Q: The target is the bacterial ribonuclease P protein component.

Target sequence: MNPLKGNKKIDFLFEKGVRFSSEFVRCVFLKQETDELFYVVSVPKKSFPRAVDRNKIKRRLREILRKNDGVFKKNGFGWYMIIYTHSSFVDFDLLDKDVCSLFKK

Starting minibinder: GLKGMSKAEYEELIAELEARIAELEKKQEEYAEKFFEKWDEPPGQGFPPEAARAAAMYYRIQEELDELEVELREAKELLAQ

A model of the two together, with the target as the first chain:
């Protein structure tokens, strides 16, 4: 899995990227001239004040992203930010299904 | 480096870190409203310029908060020694 790093890349992602959402996450995508997928995951501190909880959700999201790179490749190659926007933990299978629904319709 | 400080110095540092964190959380909340406004309507659209700037500020503040949280934890651990 390729991490997306760097303030300039993140700024550019927000400036030029496009938005998607599902029930539990929001996504920002910027198409790049590449054949690779780059990811960054984010969990708001307001929703989960403790770092251990945020890291648990981040770990879960990274696992889901690794499992489902085909869904993301079909949408497009480039840079993805995935933001967990639900206020509580969600069952793994439910979150997995939700993330995979980001680009439908 | 935090080693070599007195307990009073660690306590002061902890108070300063906690105050800075509270200040940044308040500021981040202001950017969050603009950042998350009207997301995905319609899907596949970019950010309005004000929302893109708010998103960048939100994310930078989150990065700083993560760093301060590490510093706070370290200071608390050293104080407990």
């Amino acid at each position: 899995m390729n991490p997306l790093k760097g303030n300039k890349k993140i700024d550019f992602l927000f400036e030029k990227g496009v938005r998607f959402s599902s029930e539990f996450v929001r996504c920002v995508f910027l198409k790049q001239e590449t054949d690779e997928l780059f990811y960054v995951v984010s969990v708001p501190k307001k929703s989960f004040p403790r770092a251990v909880d945020r890291n648990k959700i981040k770990r879960r999201l990274r696992e889901i992203l690794r499992k489902n790179d085909g869904v993301f490749k079909k949408n497009g190659f480039g840079w993805y930010m995935i933001i967990y926007t639900h206020s509580s933990f969600v069952d793994f299978d439910l979150l997995d299904k939700d993330v995979c629904s980001l680009f439908k319709k | 480096g935090l080693k070599g400080m007195s307990k009073a110095e660690y306590e002061e540092l902890i108070a300063e870190l906690e105050a800075r964190i509270a200040e940044l959380e308040k500021k981040q909340e202001e950017y969050a409203e603009k950042f998350f406004e009207k997301w995905d309507e319609p899907p596949g659209q970019g950010f309005p310029p004000e929302a893109a700037r708010a998103a960048a500020m939100y994310y930078r503040i989150q990065e700083e908060l993560d760093e301060l949280e590490v510093e706070l934890r370290e200071a608390k651990e050293l104080l407990a020694q």

A: All structures and binding effects here are model predictions, so experiments might show otherwise.

Q: With the starting binder as the baseline, is p.Glu25Met with p.Arg60Gln predicted to be affinity-enhancing, affinity-reducing or affinity-neutral?

A: Strongly affinity-reducing. In the binder's first and second helices, Glu25 and Arg60 form salt bridges with target Lys45 and Asp11. Both swaps remove a charge, but the variant has no reliable pose to show which matters.

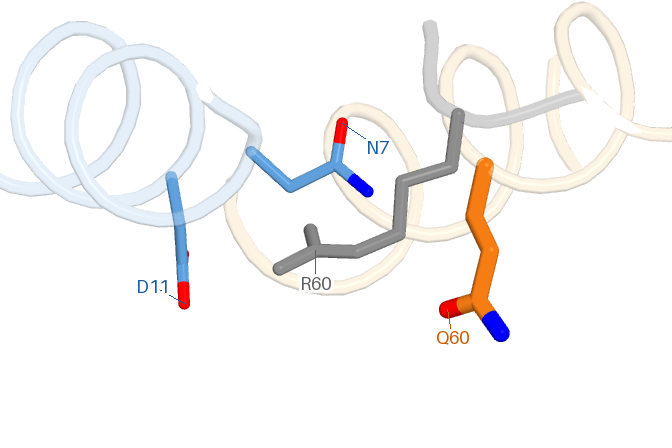
p.Arg60Gln near target Asn7 and Asp11, with the old side chain gray, the new orange and target residues blue. Each close-up shows one of several predicted models, with close polar atoms joined by dashes; the discussion ignores those that don't recur across predictions.

Q: Is the p.Gly44Pro and p.Arg60Lys variant expected to bind more tightly than the baseline?

A: No, less tightly. In the binder's loop, Pro44 keeps glycine's backbone hydrogen bonding to target Arg19. Lys60, though still positive, loses the bridge to target Asp11, and hydrogen bonds to target Phe20 and Arg26 also go.

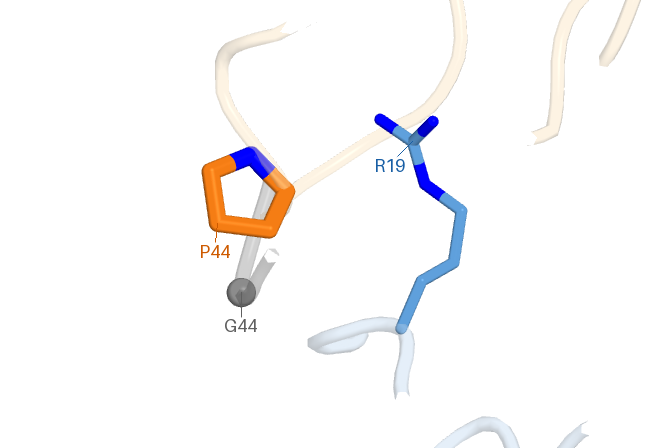
p.Gly44Pro beside target Arg19, with the old binder laid onto the new pose.

Q: Do p.Gln45Leu and p.Ala55Val make a weaker binder in the model?

A: Yes, much weaker, with no dependable pose. Binder Gln45 pairs its backbone with target Arg19, while Ala55 in the second helix rests against target Phe14. Branched valine may suit that helical spot poorly, but its effect isn't isolated.

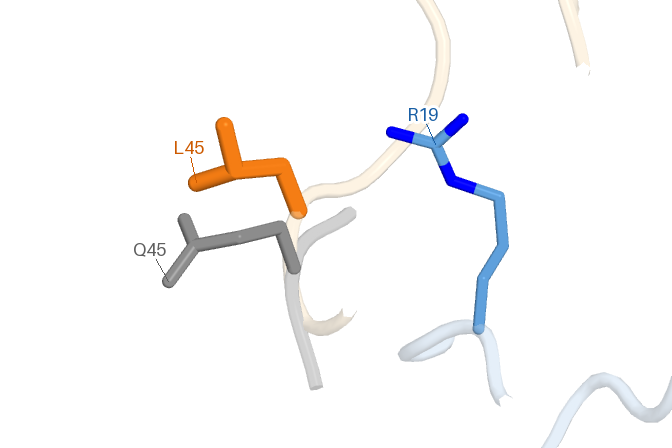
p.Gln45Leu near target Arg19.

Q: How would the predictions categorise p.Gln45Leu with p.Gly46His?

A: Affinity-reducing. Both loop positions keep their backbone bonds to target Arg19. Leu45 adds contact with target Val18, and His46 hydrogen-bonds to the backbone of target Lys16 and Gly17. However, binder Trp39 and Asp40 lose hydrogen bonds to target Phe20 and Ser21, perhaps outweighing those gains.

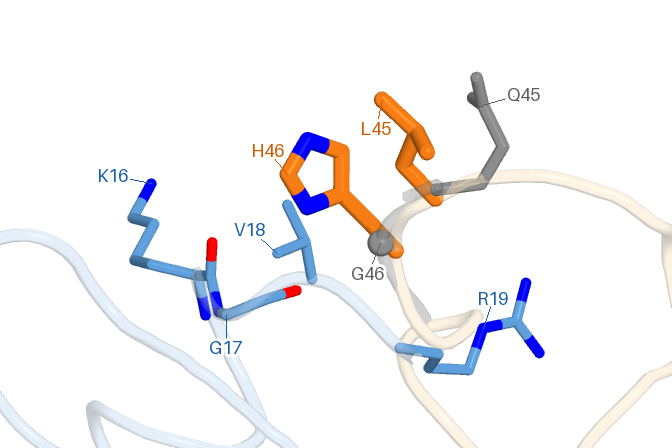
p.Gly46His and p.Gln45Leu beside target Lys16, Gly17, Val18 and Arg19.

Q: Does p.Ala55Leu with p.Leu65Met give tighter predicted binding?

A: No, looser. Leu55 still meets target Phe14, and Met65, in the same helix, turns a glancing contact with target Lys45 into packing. But binder Phe35 leaves target Phe14, possibly crowded out by leucine, and binder Glu25 loses its salt bridge.

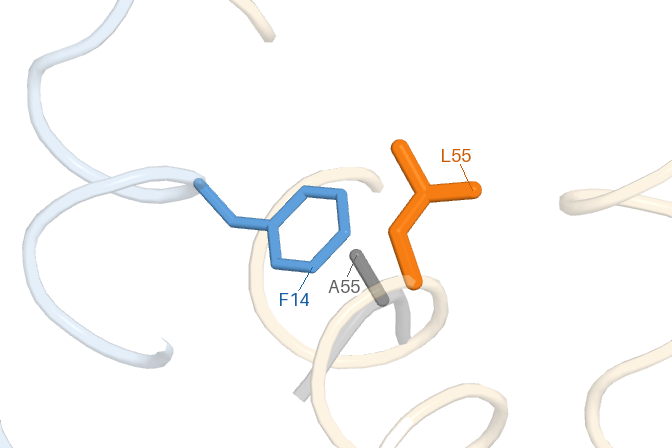
p.Ala55Leu beside target Phe14.

Q: Is the binder predicted to be weaker with p.Glu29Arg and p.Phe47Trp?

A: Yes, far weaker, and its placement becomes uncertain. Arg29 puts a positive charge where binder Glu29 pairs with target Lys46. Tryptophan may also be too large for the site that loop residue Phe47 fills among target Phe14, Arg19 and Val28.

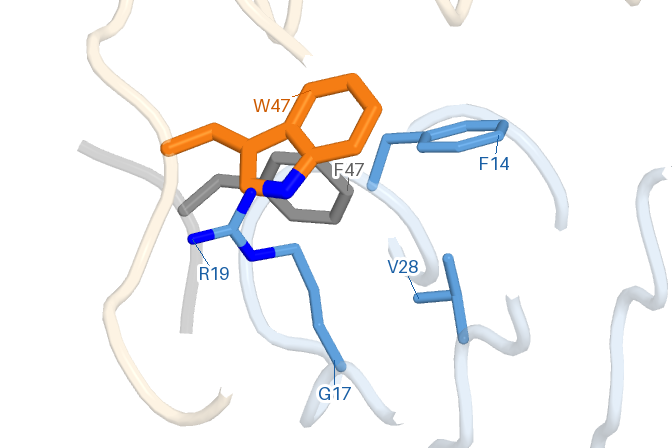
p.Phe47Trp near target Phe14, Gly17, Arg19 and Val28.

Q: Which predicted category fits p.Phe36Tyr with p.Pro43Leu?

A: Strongly affinity-reducing. In the first helix, binder Phe36 lies against target Arg26 and Ile83, whereas Tyr36 only grazes Arg26, and neighboring Phe35 loses its packing too. The added hydroxyl may disturb this hydrophobic cluster. Loop residue Leu43, like proline, only brushes target Arg19.

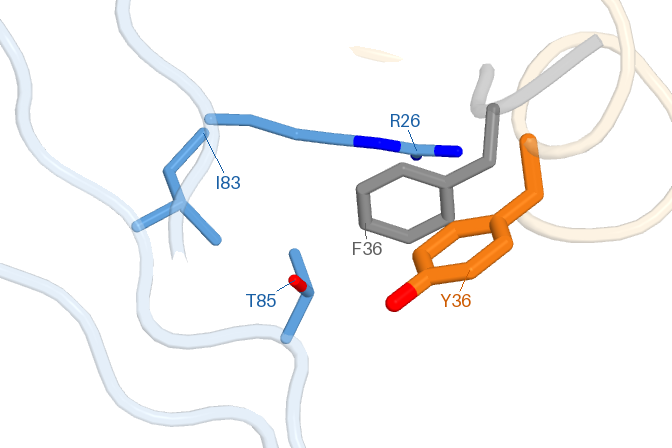
p.Phe36Tyr near target Arg26, Ile83 and Thr85.

Q: Should p.Tyr58Trp with p.Arg60Ala bind more tightly, by the model?

A: No, about as tightly, so the baseline stays. Binder Tyr58 hardly reaches target Pro44, while the larger tryptophan settles against Pro44 and Ile83. Ala60 gives up the bridge to target Asp11. Gain and loss may cancel.

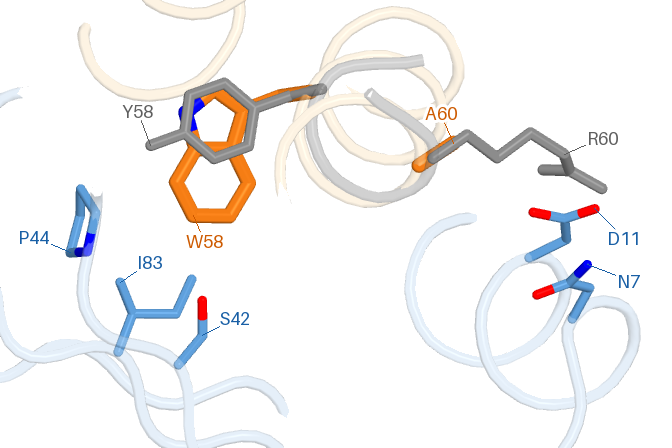
p.Tyr58Trp and p.Arg60Ala with target Asn7, Asp11, Ser42, Pro44 and Ile83.

Q: Do p.Phe35Tyr and p.Phe47Leu weaken predicted binding?

A: Yes, greatly. Both keep touching target Phe14, but Tyr35 loses target Ile83 and the smaller Leu47 loses target Val28, despite a new backbone bond to Phe14. This nonpolar strand surface seems better covered by the original phenylalanines.

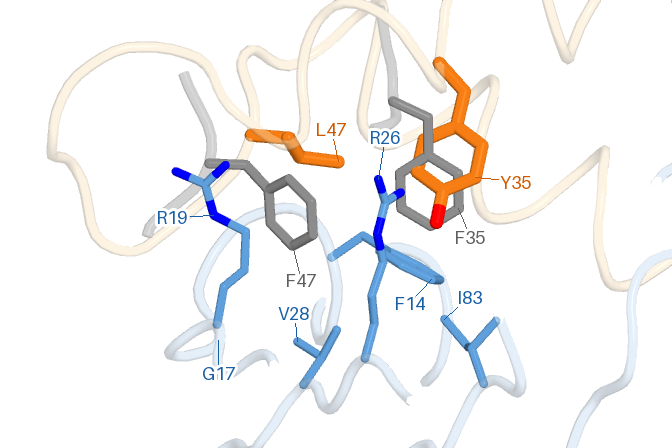
p.Phe47Leu and p.Phe35Tyr with target Phe14, Gly17, Arg19, Arg26, Val28 and Ile83.

Q: How is p.Phe36Leu with p.Asp40Asn categorised in the model?

A: Strongly affinity-reducing. Leu36 lets go of target Arg26 and Ile83, and Asn40 lacks aspartate's hydrogen bonds to target Ser21. The binder shifts, and its loop residues Gly44 and Gln45 lose their backbone pairing with target Arg19. Either swap could be responsible.

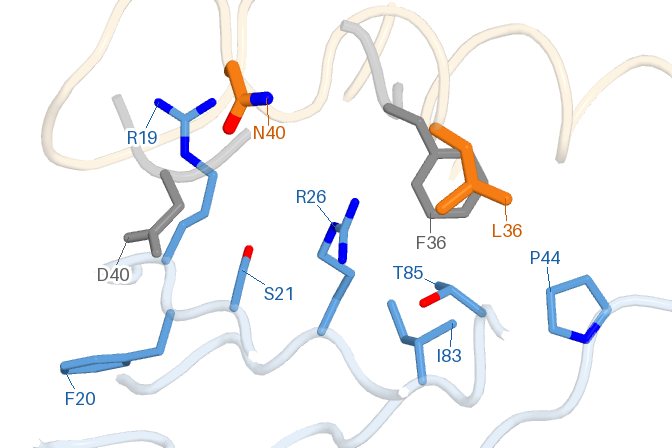
p.Phe36Leu and p.Asp40Asn with target Arg19, Ser21, Arg26 and Ile83.

Q: Is tighter binding expected from p.Asp40Glu with p.Ala52Val?

A: No, far looser, without a trustworthy pose. Glutamate lengthens the side chain that hydrogen-bonds to target Ser21, and valine adds bulk where binder Ala52 skims target Phe14 and Glu15. Crowding is plausible, but no contacts confirm it.

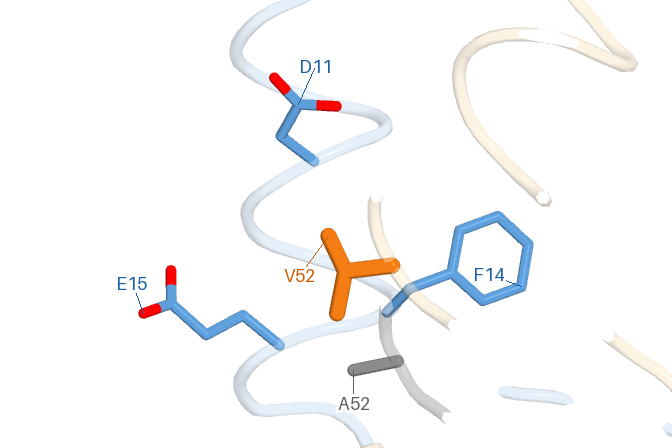
p.Ala52Val near target Asp11, Phe14 and Glu15.

Q: Is the p.Glu37Gln and p.Pro43Glu variant a weaker binder in the predictions?

A: Yes, weaker. Gln37 drops a faint contact with target Arg19, while Glu43, unlike proline, lies against target Phe20 and hydrogen-bonds to the Ser21 backbone. Binder Phe36 and Asp40 lose hydrogen bonds, though these trades don't clearly explain the decline.

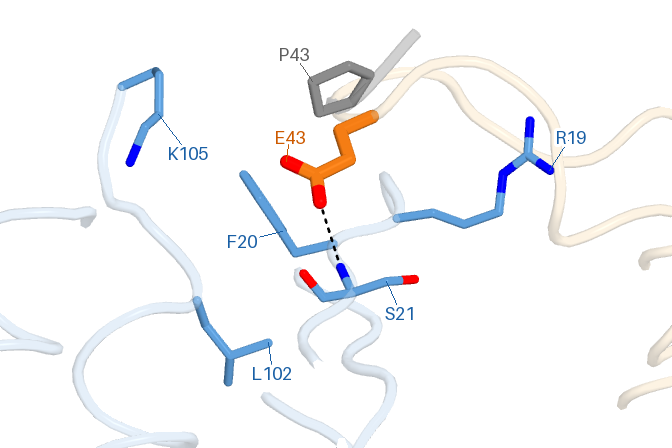
p.Pro43Glu near target Arg19, Phe20 and Ser21.

Q: What is the predicted category for p.Trp39Phe with p.Gly46Thr?

A: Affinity-enhancing, and both swaps enter the baseline. Phe39 keeps tryptophan's packing against target Arg19, Arg26 and Val28, trading a hydrogen bond to target Phe20 for a backbone bond to Ser21. Thr46 retains glycine's backbone bond to Arg19, which binder Lys38 and Glu41 now engage too. The smaller ring may let this segment settle better, though neither swap appears alone.

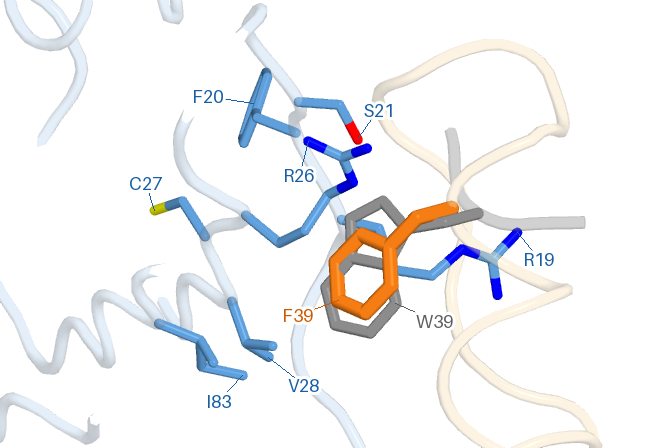
p.Trp39Phe among target Arg19, Phe20, Ser21, Arg26 and Val28.

Q: Does p.Lys38Gln with p.Phe47Asp bind more tightly than this new baseline in the model?

A: No, much less tightly. Gln38 keeps lysine's backbone bond to target Arg19 but not its packing. Asp47 gains a salt bridge to Arg19 while abandoning target Phe14 and Val28. Charge seems a poor substitute for a ring on this hydrophobic patch.

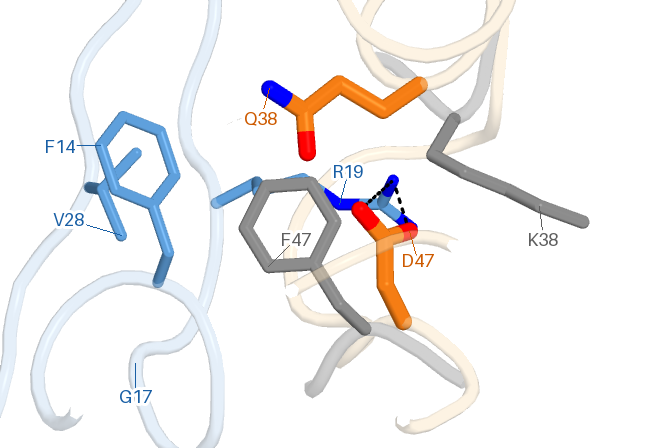
p.Phe47Asp and p.Lys38Gln with target Phe14, Gly17, Arg19 and Val28.

Q: Do p.Arg60Tyr and p.Glu69Asp make a weaker predicted binder?

A: Not weaker; stronger, in fact, and both join the baseline. In place of arginine's salt bridge, Tyr60 lies across target Asn7, Ile10 and Asp11, hydrogen-bonding to Asp11 and the Asn7 backbone. The shorter Asp69 leaves target Ala51 but keeps the bridge to target Arg54 and adds another to Lys45. Either end of the second helix could supply the gain.

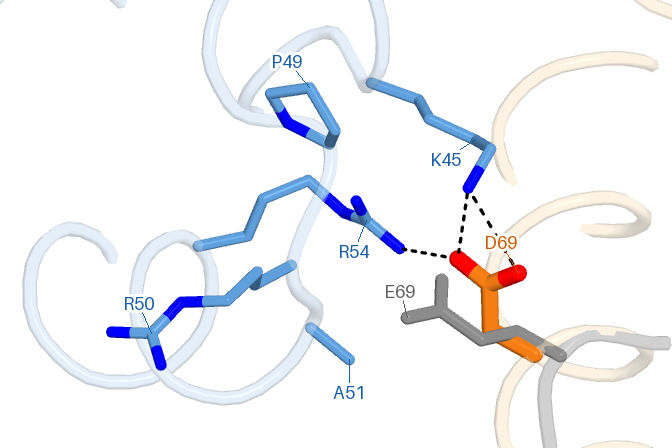
p.Glu69Asp near target Lys45, Ala51 and Arg54.

Q: How do the predictions categorise p.Glu25Gln with p.Tyr60Thr?

A: Strongly affinity-reducing. Gln25 rests against target Lys45 as glutamate does, but Thr60 holds none of tyrosine's contacts with target Asn7, Ile10 and Asp11. Losing the ring's reach is the likelier cause, although the lost charge may contribute.

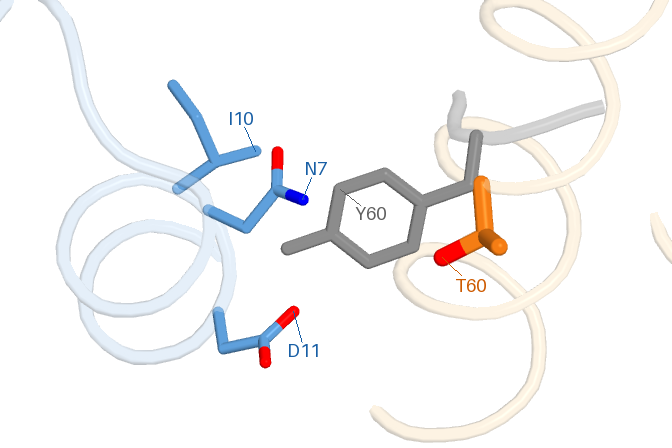
p.Tyr60Thr near target Asn7, Ile10 and Asp11.

Q: Which design is best overall?

A: The one carrying p.Trp39Phe, p.Gly46Thr, p.Arg60Tyr and p.Glu69Asp. It is predicted to bind far better than the start, with a confidently modelled interface.

Final sequence: GLKGMSKAEYEELIAELEARIAELEKKQEEYAEKFFEKFDEPPGQTFPPEAARAAAMYYYIQEELDELDVELREAKELLAQ

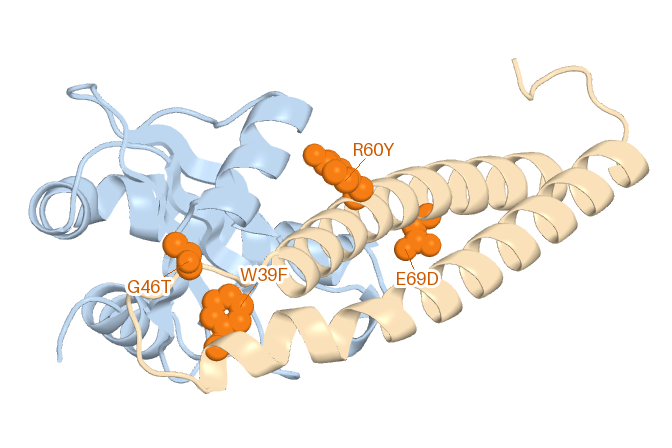
The final complex, with the target pale blue, the binder pale orange and side chains that differ from the start as orange spheres.

Q: What does this target want from a binder?

A: The predictions favor aromatic cover for the target's Phe14, Val28 and Ile83 surface, supplied by binder phenylalanines 35, 36, 39 and 47. Binder Tyr59 and Tyr60 extend that cover to target Ile10, with Tyr60 adding hydrogen bonds. Binder loop residues 44 to 46 hold target Arg19 through their backbone. Acidic side chains at binder positions 29, 41, 66 and 69 complement target Lys46, Arg19, Arg54, Lys58 and Lys45.

Since the swaps come in pairs, the cautions are inferences. The predictions disfavor replacing binder Phe35, Phe36 or Phe47, even conservatively, enlarging Ala52 or Ala55 beside target Phe14, reversing the charge at binder position 29, and shrinking Tyr60.